# Side-chain replacements in a nanobody designed against CheX

The target is the chemotaxis protein CheX from Oligoflexus.

Target sequence: MSDLDTSLAEILNTRFVELFQISLKKPLRPALCAQDQVPFVSPIFHATIGLTGDGIEGQLVVMADKKFLHETHPERRYGGVLDNADYLDWVAEICNRTLAGSKAHIQALGYQLRLEQPQAKQTPAAPVPADARELIQILESDGFHAVLSLRLKKLEARAPKAS

Starting nanobody, numbered sequentially along the chain: QVQLVESGGGLVQAGGSLRLSCTASGYTLSTFAVAWYRQAPGKERELVAAISRRGRINYADSVKGRFTISRDNTKNTVSLQMDSLKPEDTAVYYCNALRYGYTTPEDEDFWGQGTQVTVSS

A model of the two together, with the target as the first chain:
């Protein structure tokens, strides 16, 4: 695990955590670290967005319990019944916001990412590819979980972008 | 800074109808969840009706069957048709719009200034 891998993960993890703390106006607790499998209550939704550019290749994946998505959904306060389409939309939006909110800091590390759209499904995420490294951030709310999975096939040291 | 603008309030006899409208200059409401709230004197602000970003609708029990919320993306408006009005519906009505993808409160949650609805007996 390189220092560069850790730096990229920290940028993305910081944004992921901030998204929920600010939006909900209450703290989310970090879950137990270093678990091979998160105890999702189920069903699971996930969203994937590619991380592609010169010197970088990988994926950013958000996985979450349906219950986590329900409790964190911005429209929850409107009192209606959220459905699976709402949860697909929200997990995709979480993935998109995490990456979009990190873009300037990633560019400061020297990477220009291609524009991609997240794809969301109501299934467990695919296994990590055998040729990729994984860095995980886990969040818990009331026993429900969300995971940010950074999956890197390539991350080459690059000169920082000139100002 | 864009603000939501409510219109359509006024004085009406019990049993009558009003249609409230909410618009936003400089922003497309189709990407927002939109709700109507109301506040009567001495009472807390309460949710009346909401339309999700995906078009799903919810009403407070006290207005079901009498009020209809709708979205017209071509006119960039959200409307609240209020039929069979009662004196108990007298309140200031506020449009609320919720925008995803922002981390600051001023970019996430927008409120109008309100429009008065008065229902006489």

All structures and binding outcomes here are computational predictions, and none has been measured.

## Variant 1

With A35R, S52W, L98I and D109P in the binder, computed binding goes down sharply. No reliable complex emerges, so only the old contacts are known. Binder A35 lies against target Y78, S52 grazes target E75, L98 rests on target P74 and E75, and D109 forms a salt bridge with target R77. Arginine may crowd Y78 and proline cannot supply the salt bridge, but the effects are not separable.

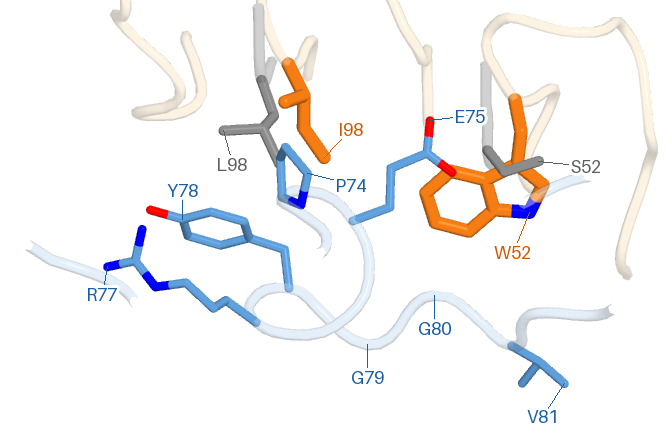
L98I and S52W near target P74, E75 and R77 to V81, with old side chains gray, new ones orange and target residues blue. Only one of the repeated predictions is pictured each time, with dashes for its possible hydrogen bonds; the text counts only contacts that most of the models share.

## Variant 2

The CDR2 replacements A50V and S52I leave computed binding about level, and the starting design remains the running best. Binder V50 touches target Y78 as alanine does, while I52 meets target E75 more fully than serine. Binder R54 gains a salt bridge to target D89, but Y100 loses its hydrogen bond to target E75. These changes may offset each other.

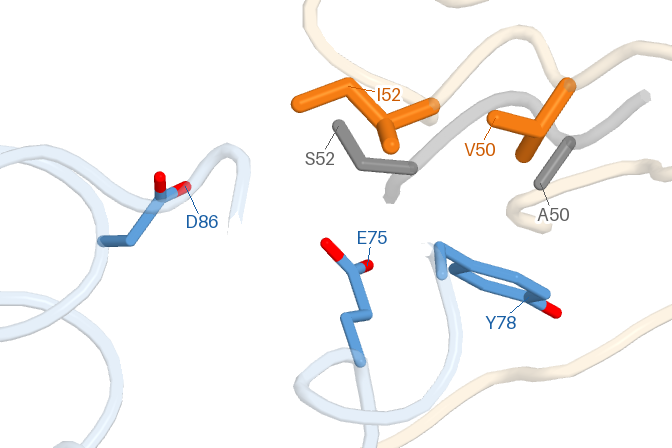
S52I and A50V with target E75, Y78 and D86.

## Variant 3

A variant carrying A35M, R53Y, Y102Q and E108L is expected to be a much weaker binder. It has no dependable modelled arrangement. Tyrosine cannot reproduce the salt bridge from binder R53 to target D89, and methionine adds bulk where A35 meets target Y78. Binder Y102 and E108 have no steady target contact to lose, which makes the other replacements likelier causes.

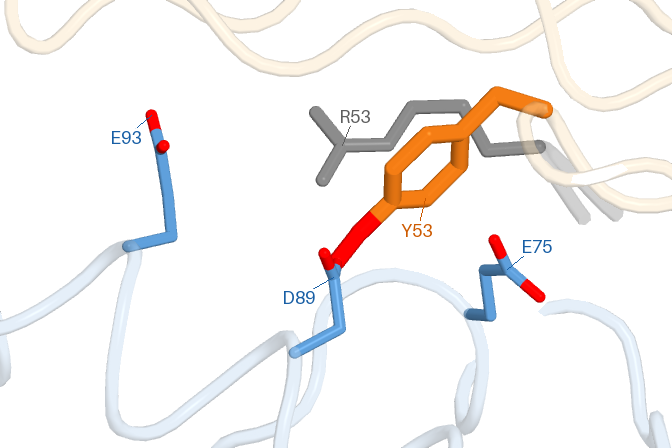
R53Y with target E75, D89 and E93.

## Variant 4

Computed binding hardly moves with R54Q and D109E, and neither is kept. Binder position 54 shifts its contact from target A85 to D89. In CDR3, E109 preserves the salt bridge to target R77, suggesting that either acidic side chain can serve. Binder D107 gains contact with target P74, while binder N96 loses its hydrogen bond to R77.

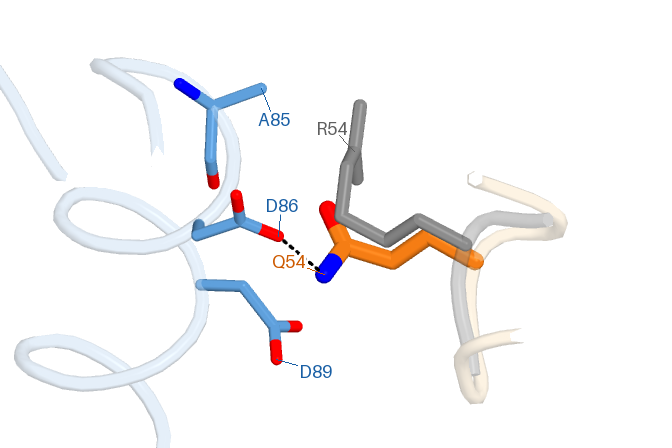
R54Q with target A85, D86 and D89.

## Variant 5

S52Y with L98F is expected to bind about as well as the running best, which stays unchanged. Binder Y52 reaches target E75 and Y78 and hydrogen-bonds to the G80 backbone. Binder F98 adds target R77 and Y78 to the contacts of leucine. The wider coverage may be cancelled by lost hydrogen bonds, from binder N96 to target R77 and from binder Y100 to target E75.

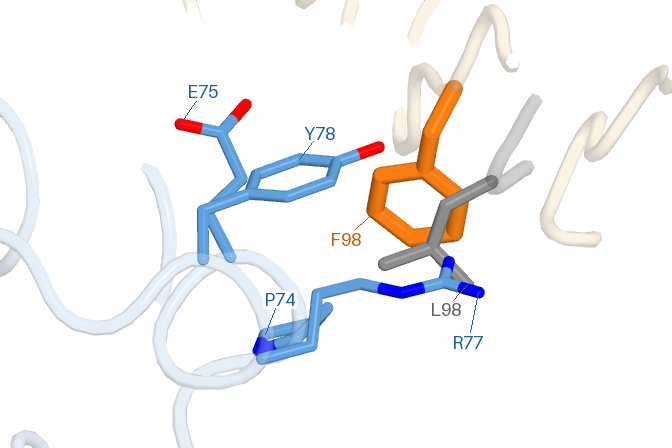
L98F with target P74, E75, R77 and Y78.

## Variant 6

S52N, N58Y, L98I and G101L together make computed binding go up, and all are carried into a new running best. Binder N52 hydrogen-bonds to the backbone of target V81, which serine does not. Y58 gives up a hydrogen bond to the target Y78 backbone and lies against G79. I98 keeps target P74 and exchanges E75 for R77 and Y78, while L101 settles against target D89 and E93, where glycine offers no side chain.

Elsewhere, binder Y37 gains a hydrogen bond to target R77 and R54 a salt bridge to target D89, although R56 loses its pairing with target D86. A closer fit to the target loop is a plausible explanation, but no single replacement can be credited.

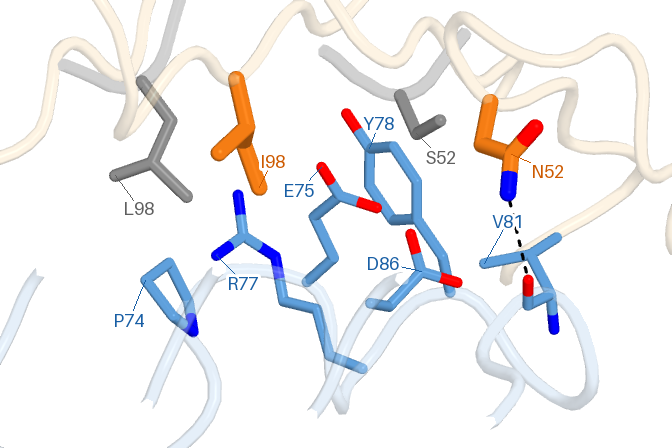
L98I and S52N with target P74, E75, R77, Y78, V81 and D86.

## Variant 7

Computed binding goes down with the CDR3 replacements L101Y and P105T, so variant 6 stands. Binder Y101 makes a backbone hydrogen bond to target E93 in place of leucine's contacts with D89 and E93. T105 loses proline's marginal contact with target R15 and R97. Binder Y100 also parts from target H73 and W90, suggesting that the changes unsettle this neighboring tyrosine.

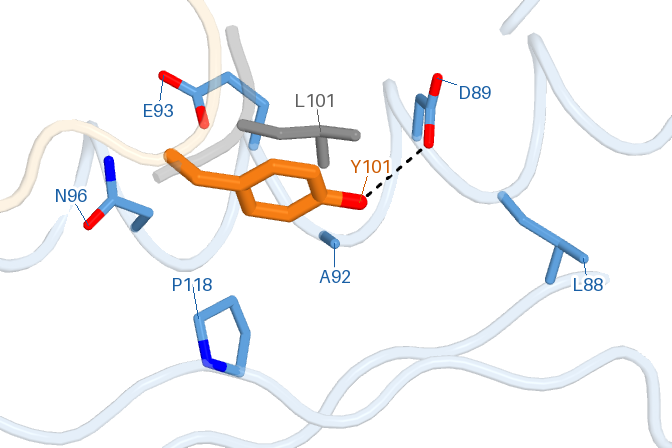
L101Y with target L88, D89, A92, E93, N96 and P118, the old binder laid onto the new pose.

## Variant 8

N52Y, R56L, Y58F and Y100W yield what is expected to be a far weaker binder. No credible complex is predicted. In the running best, binder N52 and R56 hydrogen-bond to the target backbone at V81 and G80, R56 pairs with target D83, and Y58 touches target G79. Binder Y100 hydrogen-bonds to target H73 and reaches from P74 to W90. Leucine removes a positive charge and tryptophan changes the ring's shape, and either could contribute.

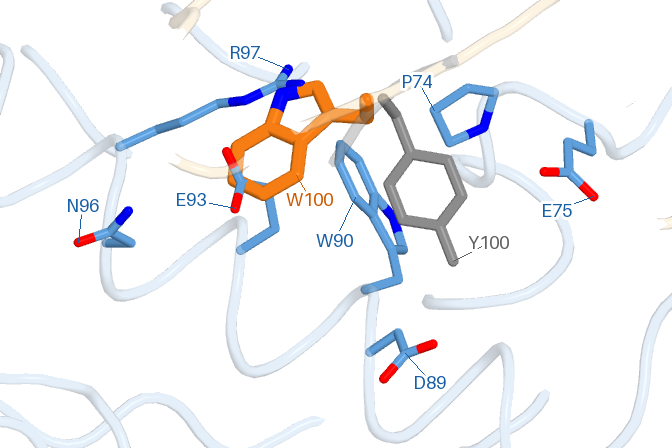
Y100W with target P74, E75, D89, W90, E93, N96 and R97, the variant laid onto the earlier design's pose.

## Variant 9

After A33L and R54V, computed binding goes down steeply. The model finds no convincing placement. Binder A33, in CDR1, sits against target E75 and Y78, where leucine may not fit. Valine also removes the salt bridges from binder R54 to target D86 and D89, though the neutral Q54 is tolerated in variant 4, in a different background.

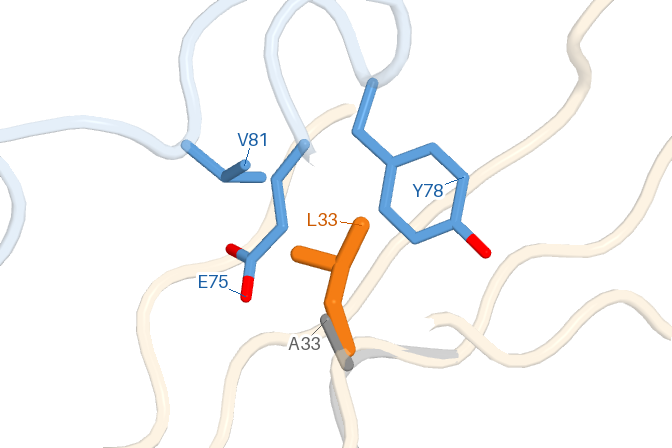
A33L with target E75, Y78 and V81, the variant laid onto the earlier design's pose.

## Variant 10

Combining N96A, A97F, L101I and D109N in CDR3 sends computed binding far down. The bound geometry is uncertain. Alanine lacks the amide with which binder N96 hydrogen-bonds to target R77 and Y78, and N109 lacks the charge that pairs with R77. Weaker anchoring of these target residues is therefore plausible. Added bulk at binder 97, near target Y78, or branching at 101, beside target D89 and E93, may also matter.

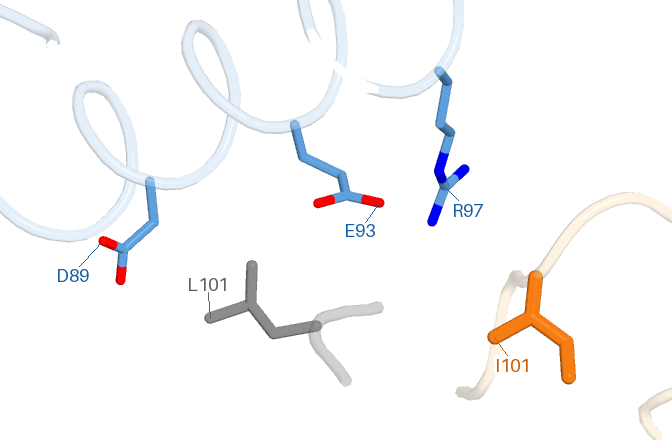
L101I with target D89, E93 and R97, the variant laid onto the earlier design's pose.

## Variant 11

The variant with R54E, R56F, L101Y and D109P is expected to be a much weaker binder. It has no trustworthy docked structure. The replacements remove the charges that pair binder R54 with target D86 and D89, R56 with target D83, and D109 with target R77. Glutamate would also face an acidic patch, probably adding repulsion. L101Y, beside target E93, recurs from variant 7.

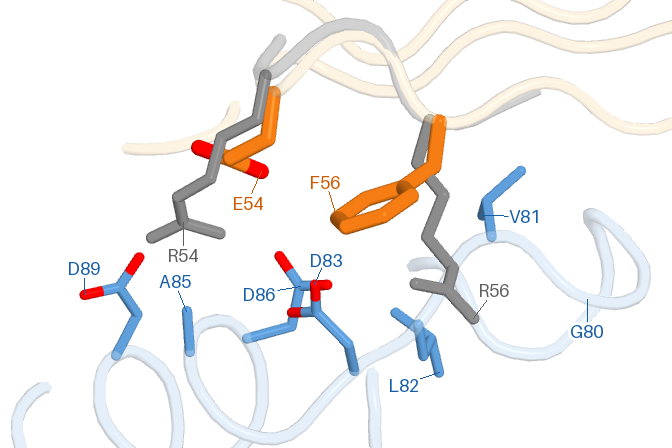
R56F and R54E with target G80 to D83, A85, D86 and D89, the variant laid onto the earlier design's pose.

## Variant 12

With R53K, Y58N, I98L and Y100L, computed binding goes down, and the running best holds. Binder K53 retains the salt bridge to target D89. Positions 58 and 98 revert to their starting residues, recovering the hydrogen bond to the target Y78 backbone and the contact with E75, respectively. Binder L100 touches only target P74 and E75, losing H73, D89, W90 and R97. That shorter reach may explain the decline, as may the lost hydrogen bond from binder Y37 to target R77.

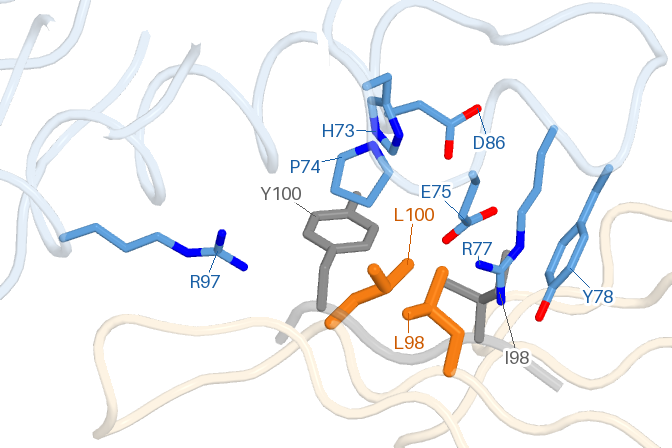
Y100L and I98L with target H73, P74, E75, R77, Y78, D86 and R97.

## Variant 13

A33V and N96W bring computed binding down by a large margin. No reliable pose is obtained. Binder A33 and N96 both touch target Y78, so enlarging them may leave its ring too little room. Tryptophan is also unlikely to reproduce asparagine's hydrogen bonds to target R77 and Y78.

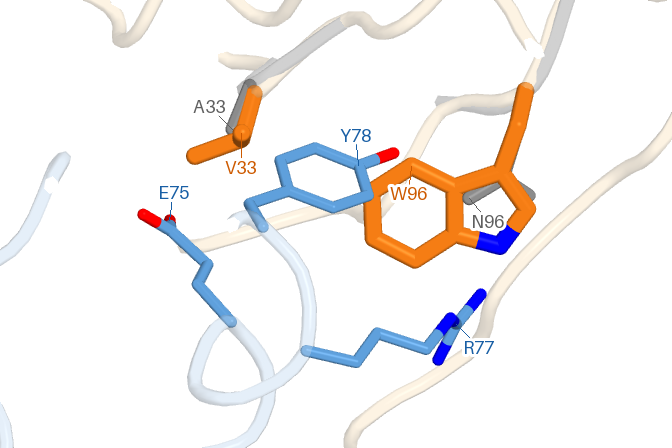
N96W and A33V with target E75, R77 and Y78, the variant laid onto the earlier design's pose.

## Variant 14

A far weaker binder is expected from Y100T and D109G. The complex cannot be modelled with confidence. Threonine is probably too short to span target H73 to W90 as binder Y100 does, and glycine abolishes the salt bridge from D109 to target R77.

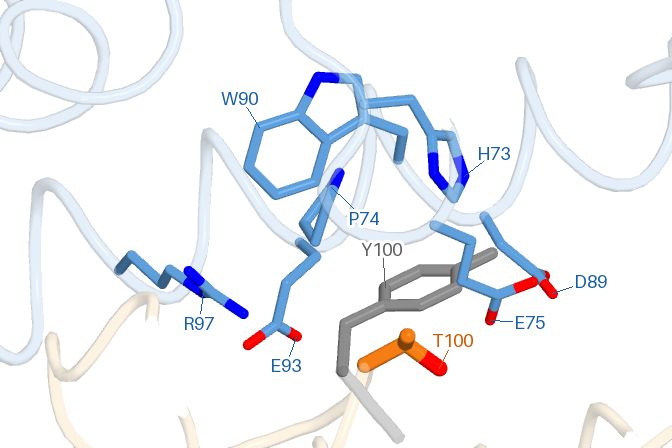
Y100T with target H73, P74, E75, D89, W90, E93 and R97.

## Variant 15

Computed binding goes up with Y58H and P105L, and both enter the running best. Binder H58 keeps tyrosine's contact with target G79, adds G80 and hydrogen-bonds to the G80 backbone. A smaller polar ring plausibly suits this glycine stretch, whose backbone is accessible. Binder L105 only brushes target L19, R97 and G101. The contacts point toward histidine, although its effect is not isolated.

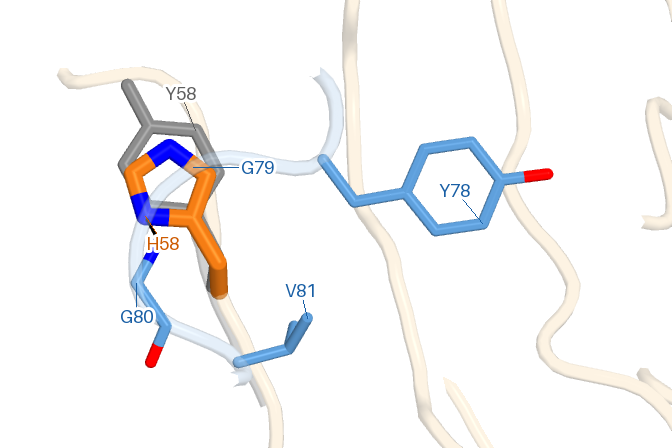
Y58H with target Y78, G79, G80 and V81.

## Final design

Variant 15 is the overall best, differing from the start by S52N, N58H, L98I, G101L and P105L. It is expected to be a much stronger binder, with a moderately confident predicted interface.

Final sequence: QVQLVESGGGLVQAGGSLRLSCTASGYTLSTFAVAWYRQAPGKERELVAAINRRGRIHYADSVKGRFTISRDNTKNTVSLQMDSLKPEDTAVYYCNAIRYLYTTLEDEDFWGQGTQVTVSS

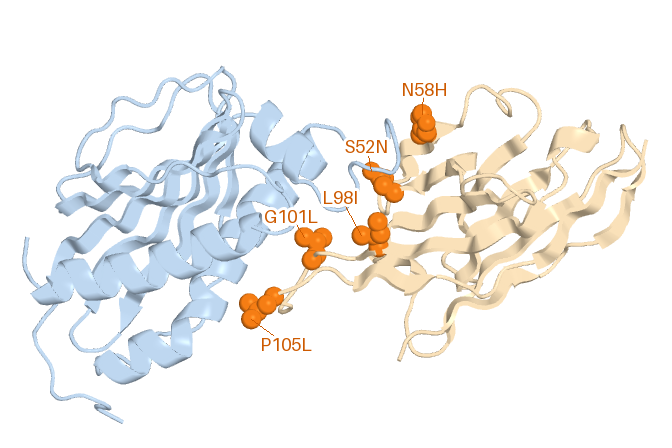
The final complex, with the target pale blue, the binder pale orange and side chains that differ from the start as orange spheres.

## What the predictions favor against CheX

The predictions favor a close fit around target Y78, formed by binder A33, A35, L47, A50, N96 and I98. Positions 33 and 35 appear to need small side chains, and 96 a compact hydrogen-bonding one. Target R77 is met by hydrogen bonds from binder Y37 and N96 and by an acid at 109. Polar N52 and H58 suit the target backbone at G80 and V81, though position 52 can tolerate larger residues.

Binder arginines 53, 54 and 56 complement acidic target D83, D86 and D89. Tyrosine at binder 100 links the target H73–E75 loop to the helix bearing W90, with leucine at 101 alongside.

The predictions argue against enlarging binder 33 or 35, replacing N96 or Y100, removing the charge at 109, or putting hydrophobic or acidic residues in place of those arginines. Each caution rests on variants with several replacements, so the individual costs remain inferences.